How does a protein grip a surface that mixes greasy side chains, acidic groups and an exposed stretch of backbone? The first favor burial, while the others give up water reluctantly unless they find new partners. That is the problem posed by this site on a TypA/BipA C-terminal domain-containing protein from rosids.

The target sequence: MIDSHEIGFQVAFEDGSSTSYAIASSQERGQMFIGPGTEVYKGQIVGIHQRPGDLSLNVCKKKAATNVRSNKEQTVVLDTPLDYSLDDCIEYIQEDELVEVTPSSIRMCKNPKFAAAKKSR

The starting binder, a nanobody: QVQLAETGGGLVQPGGARTLSCAASESILSIFITGWYRQAPGKPRELVAEITNGGSTTYGDSLKGRFTISRDNAANTVNLQMNNLAPEDTALYYCNARIIRRRLLDDYWGQGTQVTVSS

Every structure and binding outcome here is computed, and none has been measured. Residues are numbered sequentially along each chain, without an antibody numbering scheme.

At the start, the nanobody's third binding loop, CDR3, and the adjoining framework form backbone hydrogen bonds with target M1, D3, H5 and I7. Nanobody R101, R102 and R103 form salt bridges, while CDR1 and CDR2 meet target L82. Each candidate adds mutations to the running best nanobody.

Problem: In CDR3, I100 rests against target I7, I48 and Y92. What does I100G do?

Solution: The candidate is predicted to bind worse, and the starting design stays. The model cannot settle on a bound arrangement. Glycine has no side chain, so it probably leaves this hydrophobic patch uncovered and loosens the loop.

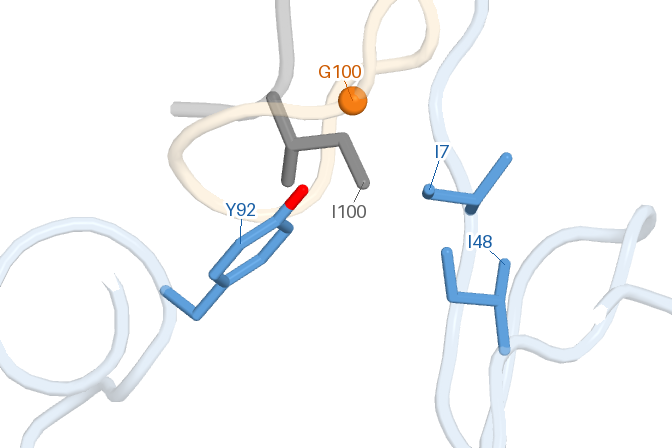
I100G beside target I7, I48 and Y92, with the old side chain in gray, the new residue in orange and the target's residues in blue. In every panel, a dashed line is a polar contact in that particular model; the text counts only contacts that most of the models share.

Problem: CDR3's L104 grazes target H5, E6 and I7, and its D106 hydrogen-bonds to target S4. How do L104I and D106Y fare?

Solution: The modelled interface improves, making this the running best. I104 sits against target E6, and Y106 lies on target S4 without the hydrogen bond. Nanobody F32 trades target Y92 for Q31, and nanobody D107 gains packing against target D3. Isoleucine and tyrosine both suit extended strands, which may help the backbone pairing, though neither is tested alone.

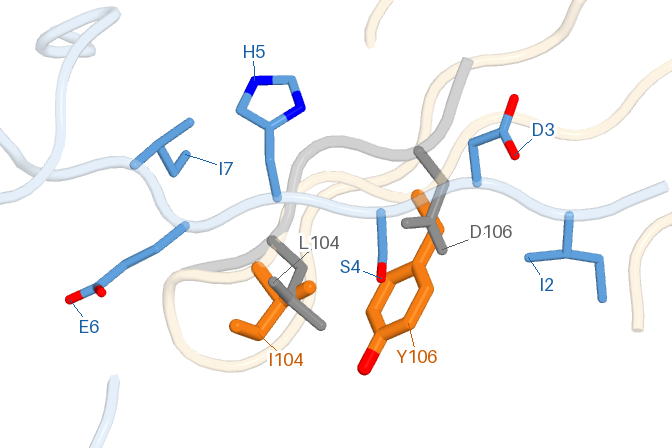
L104I and D106Y along target residues I2 through I7.

Problem: In CDR2, N53 hydrogen-bonds to the backbone of target D83, while nanobody Y106 lies on target S4. What follows from N53F with Y106L?

Solution: This candidate is far less likely to bind, by the model, and is dropped. No reliable complex emerges. Phenylalanine cannot supply asparagine's side-chain hydrogen bond, a plausible cost, but losing the tyrosine may also matter.

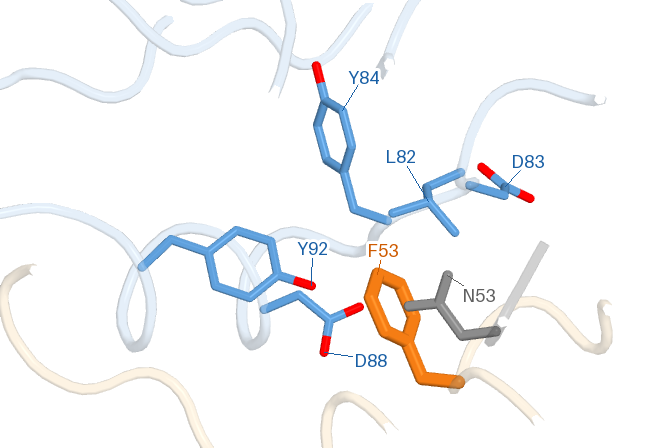
N53F near target L82, D83, Y84, D88 and Y92.

Problem: CDR1's L29 only brushes target D88, and CDR3's Y108 leans on target I2. What about L29F and Y108I?

Solution: Binding is predicted to be weaker, so neither is kept. F29 finds no lasting partner, I108 still meets target I2, and nanobody Q1 joins it there. These contacts do not explain the decline.

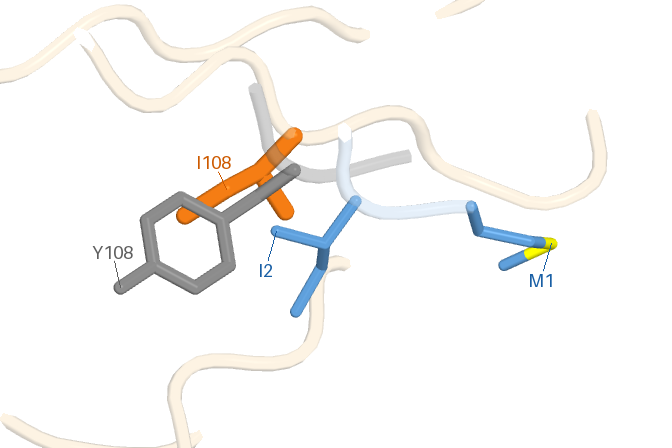
Y108I beside target M1 and I2.

Problem: Nanobody F32 touches target Q31, I48 and L82, and N53 bonds to target D83. Nanobody R103 pairs with the backbone of target I7, contacts F9 and Q94, and forms salt bridges with D54 and E97, close to the target's positive K110. What happens with F32M, N53W and R103M?

Solution: The combination is computed to be strongly unfavorable, and the running best stands. The nanobody has no dependable placement. Replacing two polar side chains with largely hydrophobic ones may strand their partners, though the blame cannot be divided.

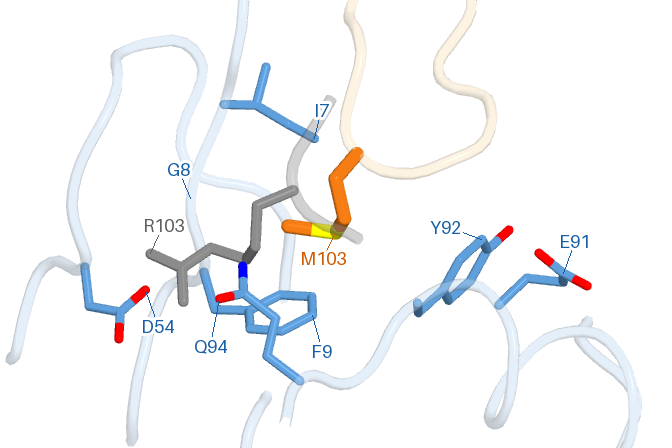
R103M among target I7, F9, D54, E91, Y92 and Q94.

Problem: Nanobody R102 makes a backbone hydrogen bond with target E91, while N53 and R103 hold the contacts just described. Where do N53Y, R102I and R103L lead?

Solution: The candidate is predicted to bind far worse and is set aside. Its position on the target is uncertain. Removing two positive charges beside an acidic surface could hurt, as could crowding the asparagine's site with a ring.

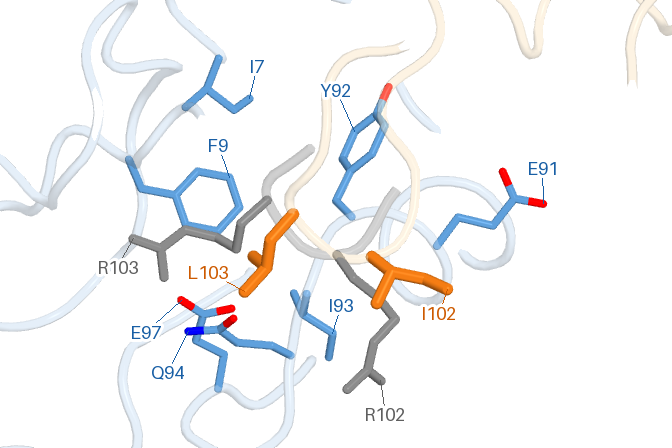
R103L and R102I, laid onto the earlier design's pose, near target I7, F9, E91, Q94 and E97.

Problem: Nanobody R103 bridges to target D54 and E97, with target K110 nearby. What does R103H do alone?

Solution: The model predicts tighter binding, and this becomes the running best. H103 keeps the backbone bond to target I7, nestles against target F9, Q94 and E97, and hydrogen-bonds to that glutamate. The salt bridges are gone, but so is the like-charge encounter with target K110. A compact, mostly neutral, polar ring probably suits this mixture of charges.

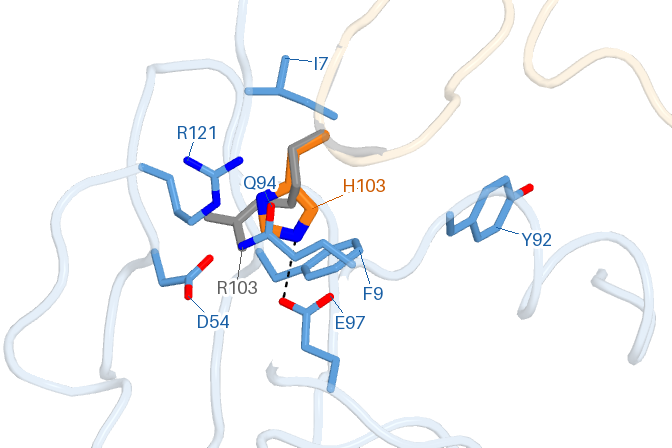
R103H with target I7, F9, D54, Q94 and E97.

Problem: Nanobody S56 skims target T80, I100 covers target I7, I48 and Y92, and Y108 meets target I2. How do S56Y, I100F and Y108R work out?

Solution: The modelled interface deteriorates, leaving the running best unchanged. Y56 touches target D79 and T80 and hydrogen-bonds to the former, F100 adds target F9, and R108 stays on target I2. Nanobody H103 gains a bond to target I7, but nanobody W109 loses its backbone bond with target M1. The added contacts may come at the expense of strand pairing.

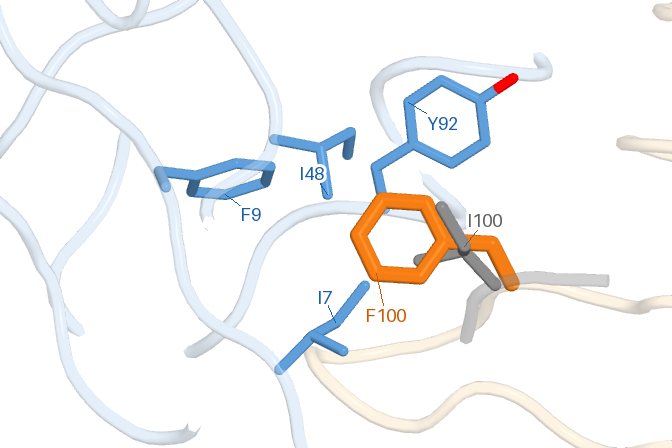
I100F against target I7, F9, I48 and Y92.

Problem: Nanobody F32 contacts target Q31, I48 and L82, H103 bonds to target E97, and I104 rests on target E6. What comes of F32L, H103R and I104T?

Solution: This set is computed to be unfavorable and is not kept. L32 loses target Q31, and T104 makes only glancing contacts. R103 recovers its salt bridges along with its proximity to target K110. That fits the earlier preference for histidine, although thinner packing may contribute.

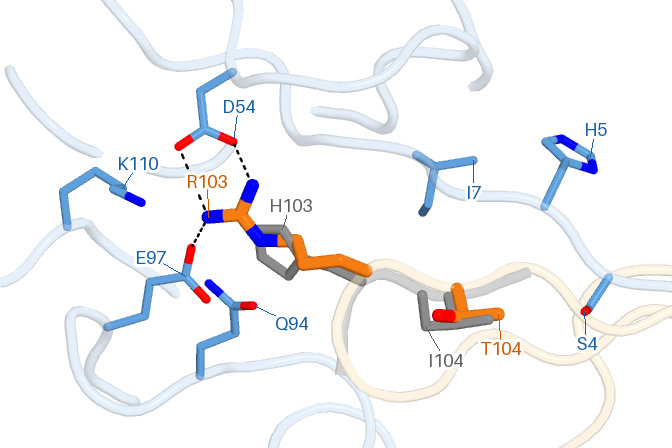
H103R and I104T near target S4, H5, I7, D54, E97 and K110.

Problem: Nanobody T52 sits against target L82, N53 bonds to target D83, and H103 bonds to target E97. What is the effect of T52F, N53D and H103D?

Solution: By the model, binding becomes much less likely, and the candidate is discarded. There is no trustworthy complex to inspect. Both aspartates would face acidic target residues, so repulsion is a reasonable guess, perhaps compounded by the bulk of F52.

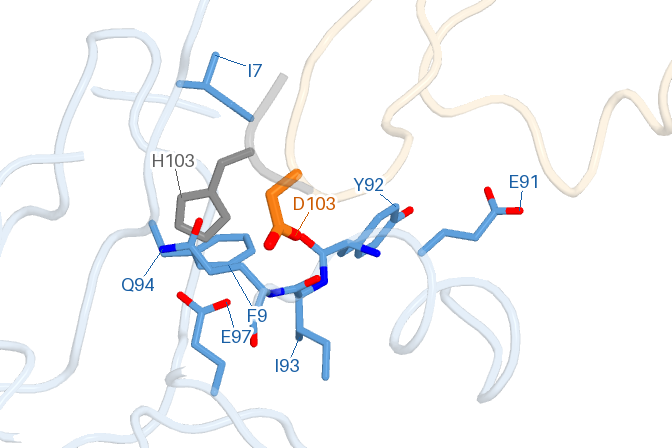
H103D, laid onto the earlier design's pose, near target I7, F9, E91, Q94 and E97.

Problem: CDR2's G54 lies at the fringe of target T80, P81 and D83, and nanobody I100 covers target I7, I48 and Y92. What do G54L and I100A bring?

Solution: Predicted binding is much weaker, so the running best holds. The model finds no convincing way to dock the pair. Alanine is probably too small for the patch, echoing glycine, while L54 may strain CDR2.

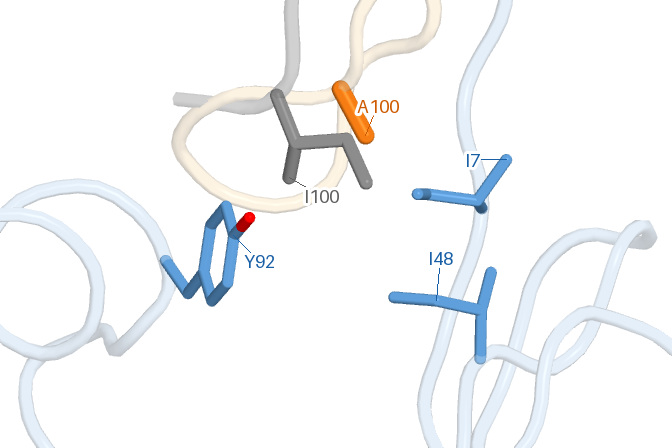
I100A beside target I7, I48 and Y92.

Problem: Nanobody T58 has no regular target partner, I100 occupies the hydrophobic patch, and L105 touches target H5 and I7. How do T58K, I100L and L105Q perform?

Solution: The candidate is predicted to bind better and takes over as the running best. K58 forms a salt bridge with target D79, and L100 holds target I48 and Y92. Q105 keeps its backbone bond and packing with target H5 and adds a hydrogen bond to target Q50. The new polar contacts may outweigh the packing that both CDR3 positions lose with target I7.

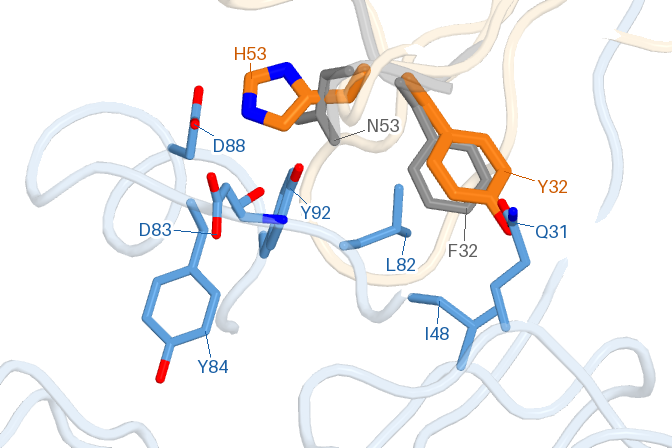
N53H and F32Y near target Q31, I48, L82, D83 and D88.Problem: One candidate comes just before that one in the run, built on the running best set by R103H. There, nanobody F32 contacts target Q31, I48 and L82, N53 bonds to target D83, and R101 forms a salt bridge with target E91. What do F32Y, N53H and R101Y do?

Solution: The candidate is predicted to bind worse than its parent, and none of these mutations is carried forward. Y32 hydrogen-bonds to target Q31 but loses I48, H53 shifts to target D88, and Y101 merely rests on target E91. Giving up the bond to target D83 and the salt bridge is a likely cost.

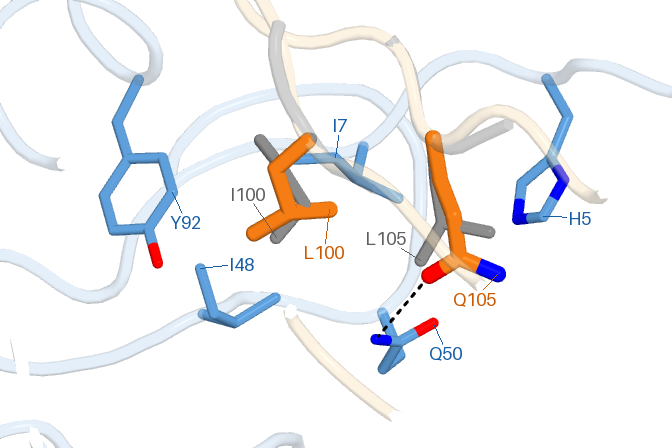
L105Q and I100L, from the candidate with T58K, near target H5, I7, I48, Q50 and Y92.

Problem: In the running best, which carries T58K, I100L and L105Q, S56 touches target T80, R98 has no stable target contact, and L100 meets target I48 and Y92. What about S56K, R98Y and L100S?

Solution: The modelled interface deteriorates sharply, and the mutations are dropped. No clear binding geometry remains. A small, polar serine probably suits the hydrophobic patch poorly, though the other changes may share the blame.

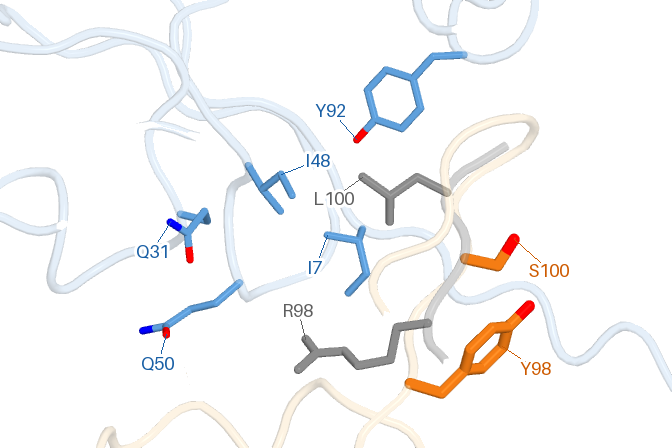
L100S and R98Y with target I7, Q31, I48, Q50 and Y92.

Problem: Nanobody R98 and I99 make no persistent target contact, while Y108 leans on target I2. How do R98K, I99V and Y108M fare?

Solution: The trio is computed to be favorable and joins the running best. K98 and V99 still lack target partners, and M108 stays against target I2. The contacts offer no clear reason for the gain.

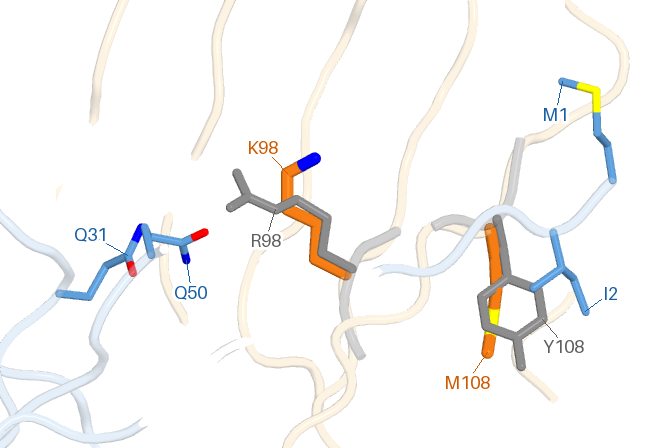
Y108M and R98K with target M1, I2, Q31 and Q50.

Problem: CDR1's S30 brushes target D88, and nanobody L100 rests on target I48 and Y92. What follows from S30A and L100F?

Solution: This candidate is predicted to bind far more weakly and is not kept. A30 has no lasting contact, while F100 reaches target I7 and F9 as well as I48 and Y92. Nanobody F32 swaps target Q31 for Y92, and nanobody Q105 picks up target I7. The ring may displace its neighbors, but it is never tested alone, and the contacts do not explain so large a drop.

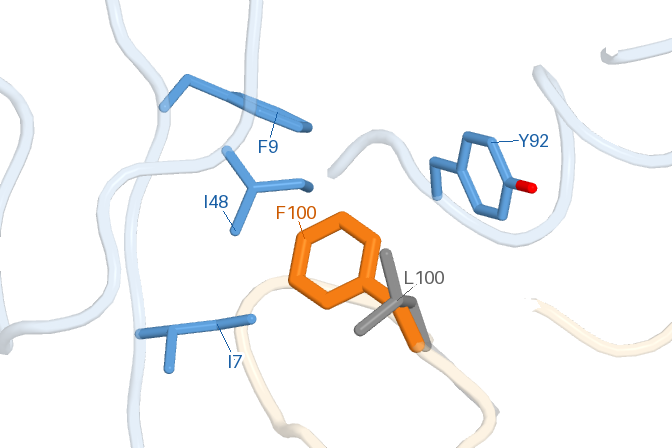
L100F against target I7, F9, I48 and Y92.

The overall best design carries T58K, R98K, I99V, I100L, R103H, L104I, L105Q, D106Y and Y108M. It is predicted to bind far better than the start, with a confidently modelled interface.

Its sequence: QVQLAETGGGLVQPGGARTLSCAASESILSIFITGWYRQAPGKPRELVAEITNGGSTKYGDSLKGRFTISRDNAANTVNLQMNNLAPEDTALYYCNAKVLRRHIQYDMWGQGTQVTVSS

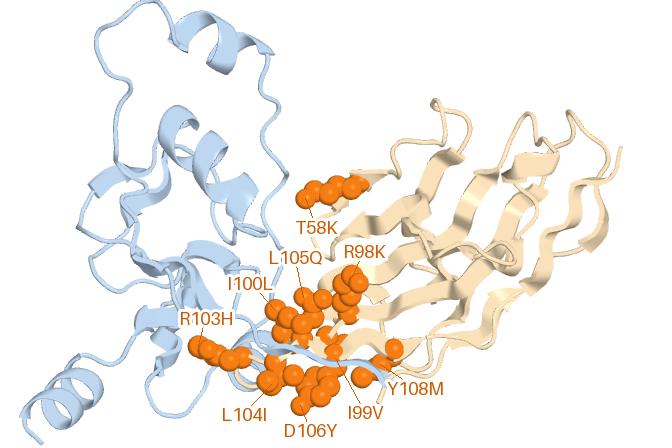
The final complex, with the target in pale blue, the nanobody in pale orange and the side chains that differ from the start as orange spheres.

The predictions favor a nanobody whose residues 103, 105, 107 and 109 pair, backbone to backbone, with target I7, H5, D3 and M1. Along that strand, I104 and Y106 are favored as a pair, while Q105 and M108 belong to favorable combinations. So does K58, although its salt bridge is not among the final contacts.

At nanobody position 100, the model favors a medium aliphatic side chain, isoleucine or leucine, against target I48 and Y92. At 103 it prefers histidine, which bonds to target E97 without arginine's charge beside target K110. The best design also retains F32 and T52 against target L82, N53 bonded to the backbone of target D83, and R101 paired with target E91.

The predictions argue against tiny, polar or aromatic residues at 100, hydrophobic or acidic ones at 103, and replacing N53. Every such candidate is predicted to bind worse, although only glycine at 100 is tested on its own.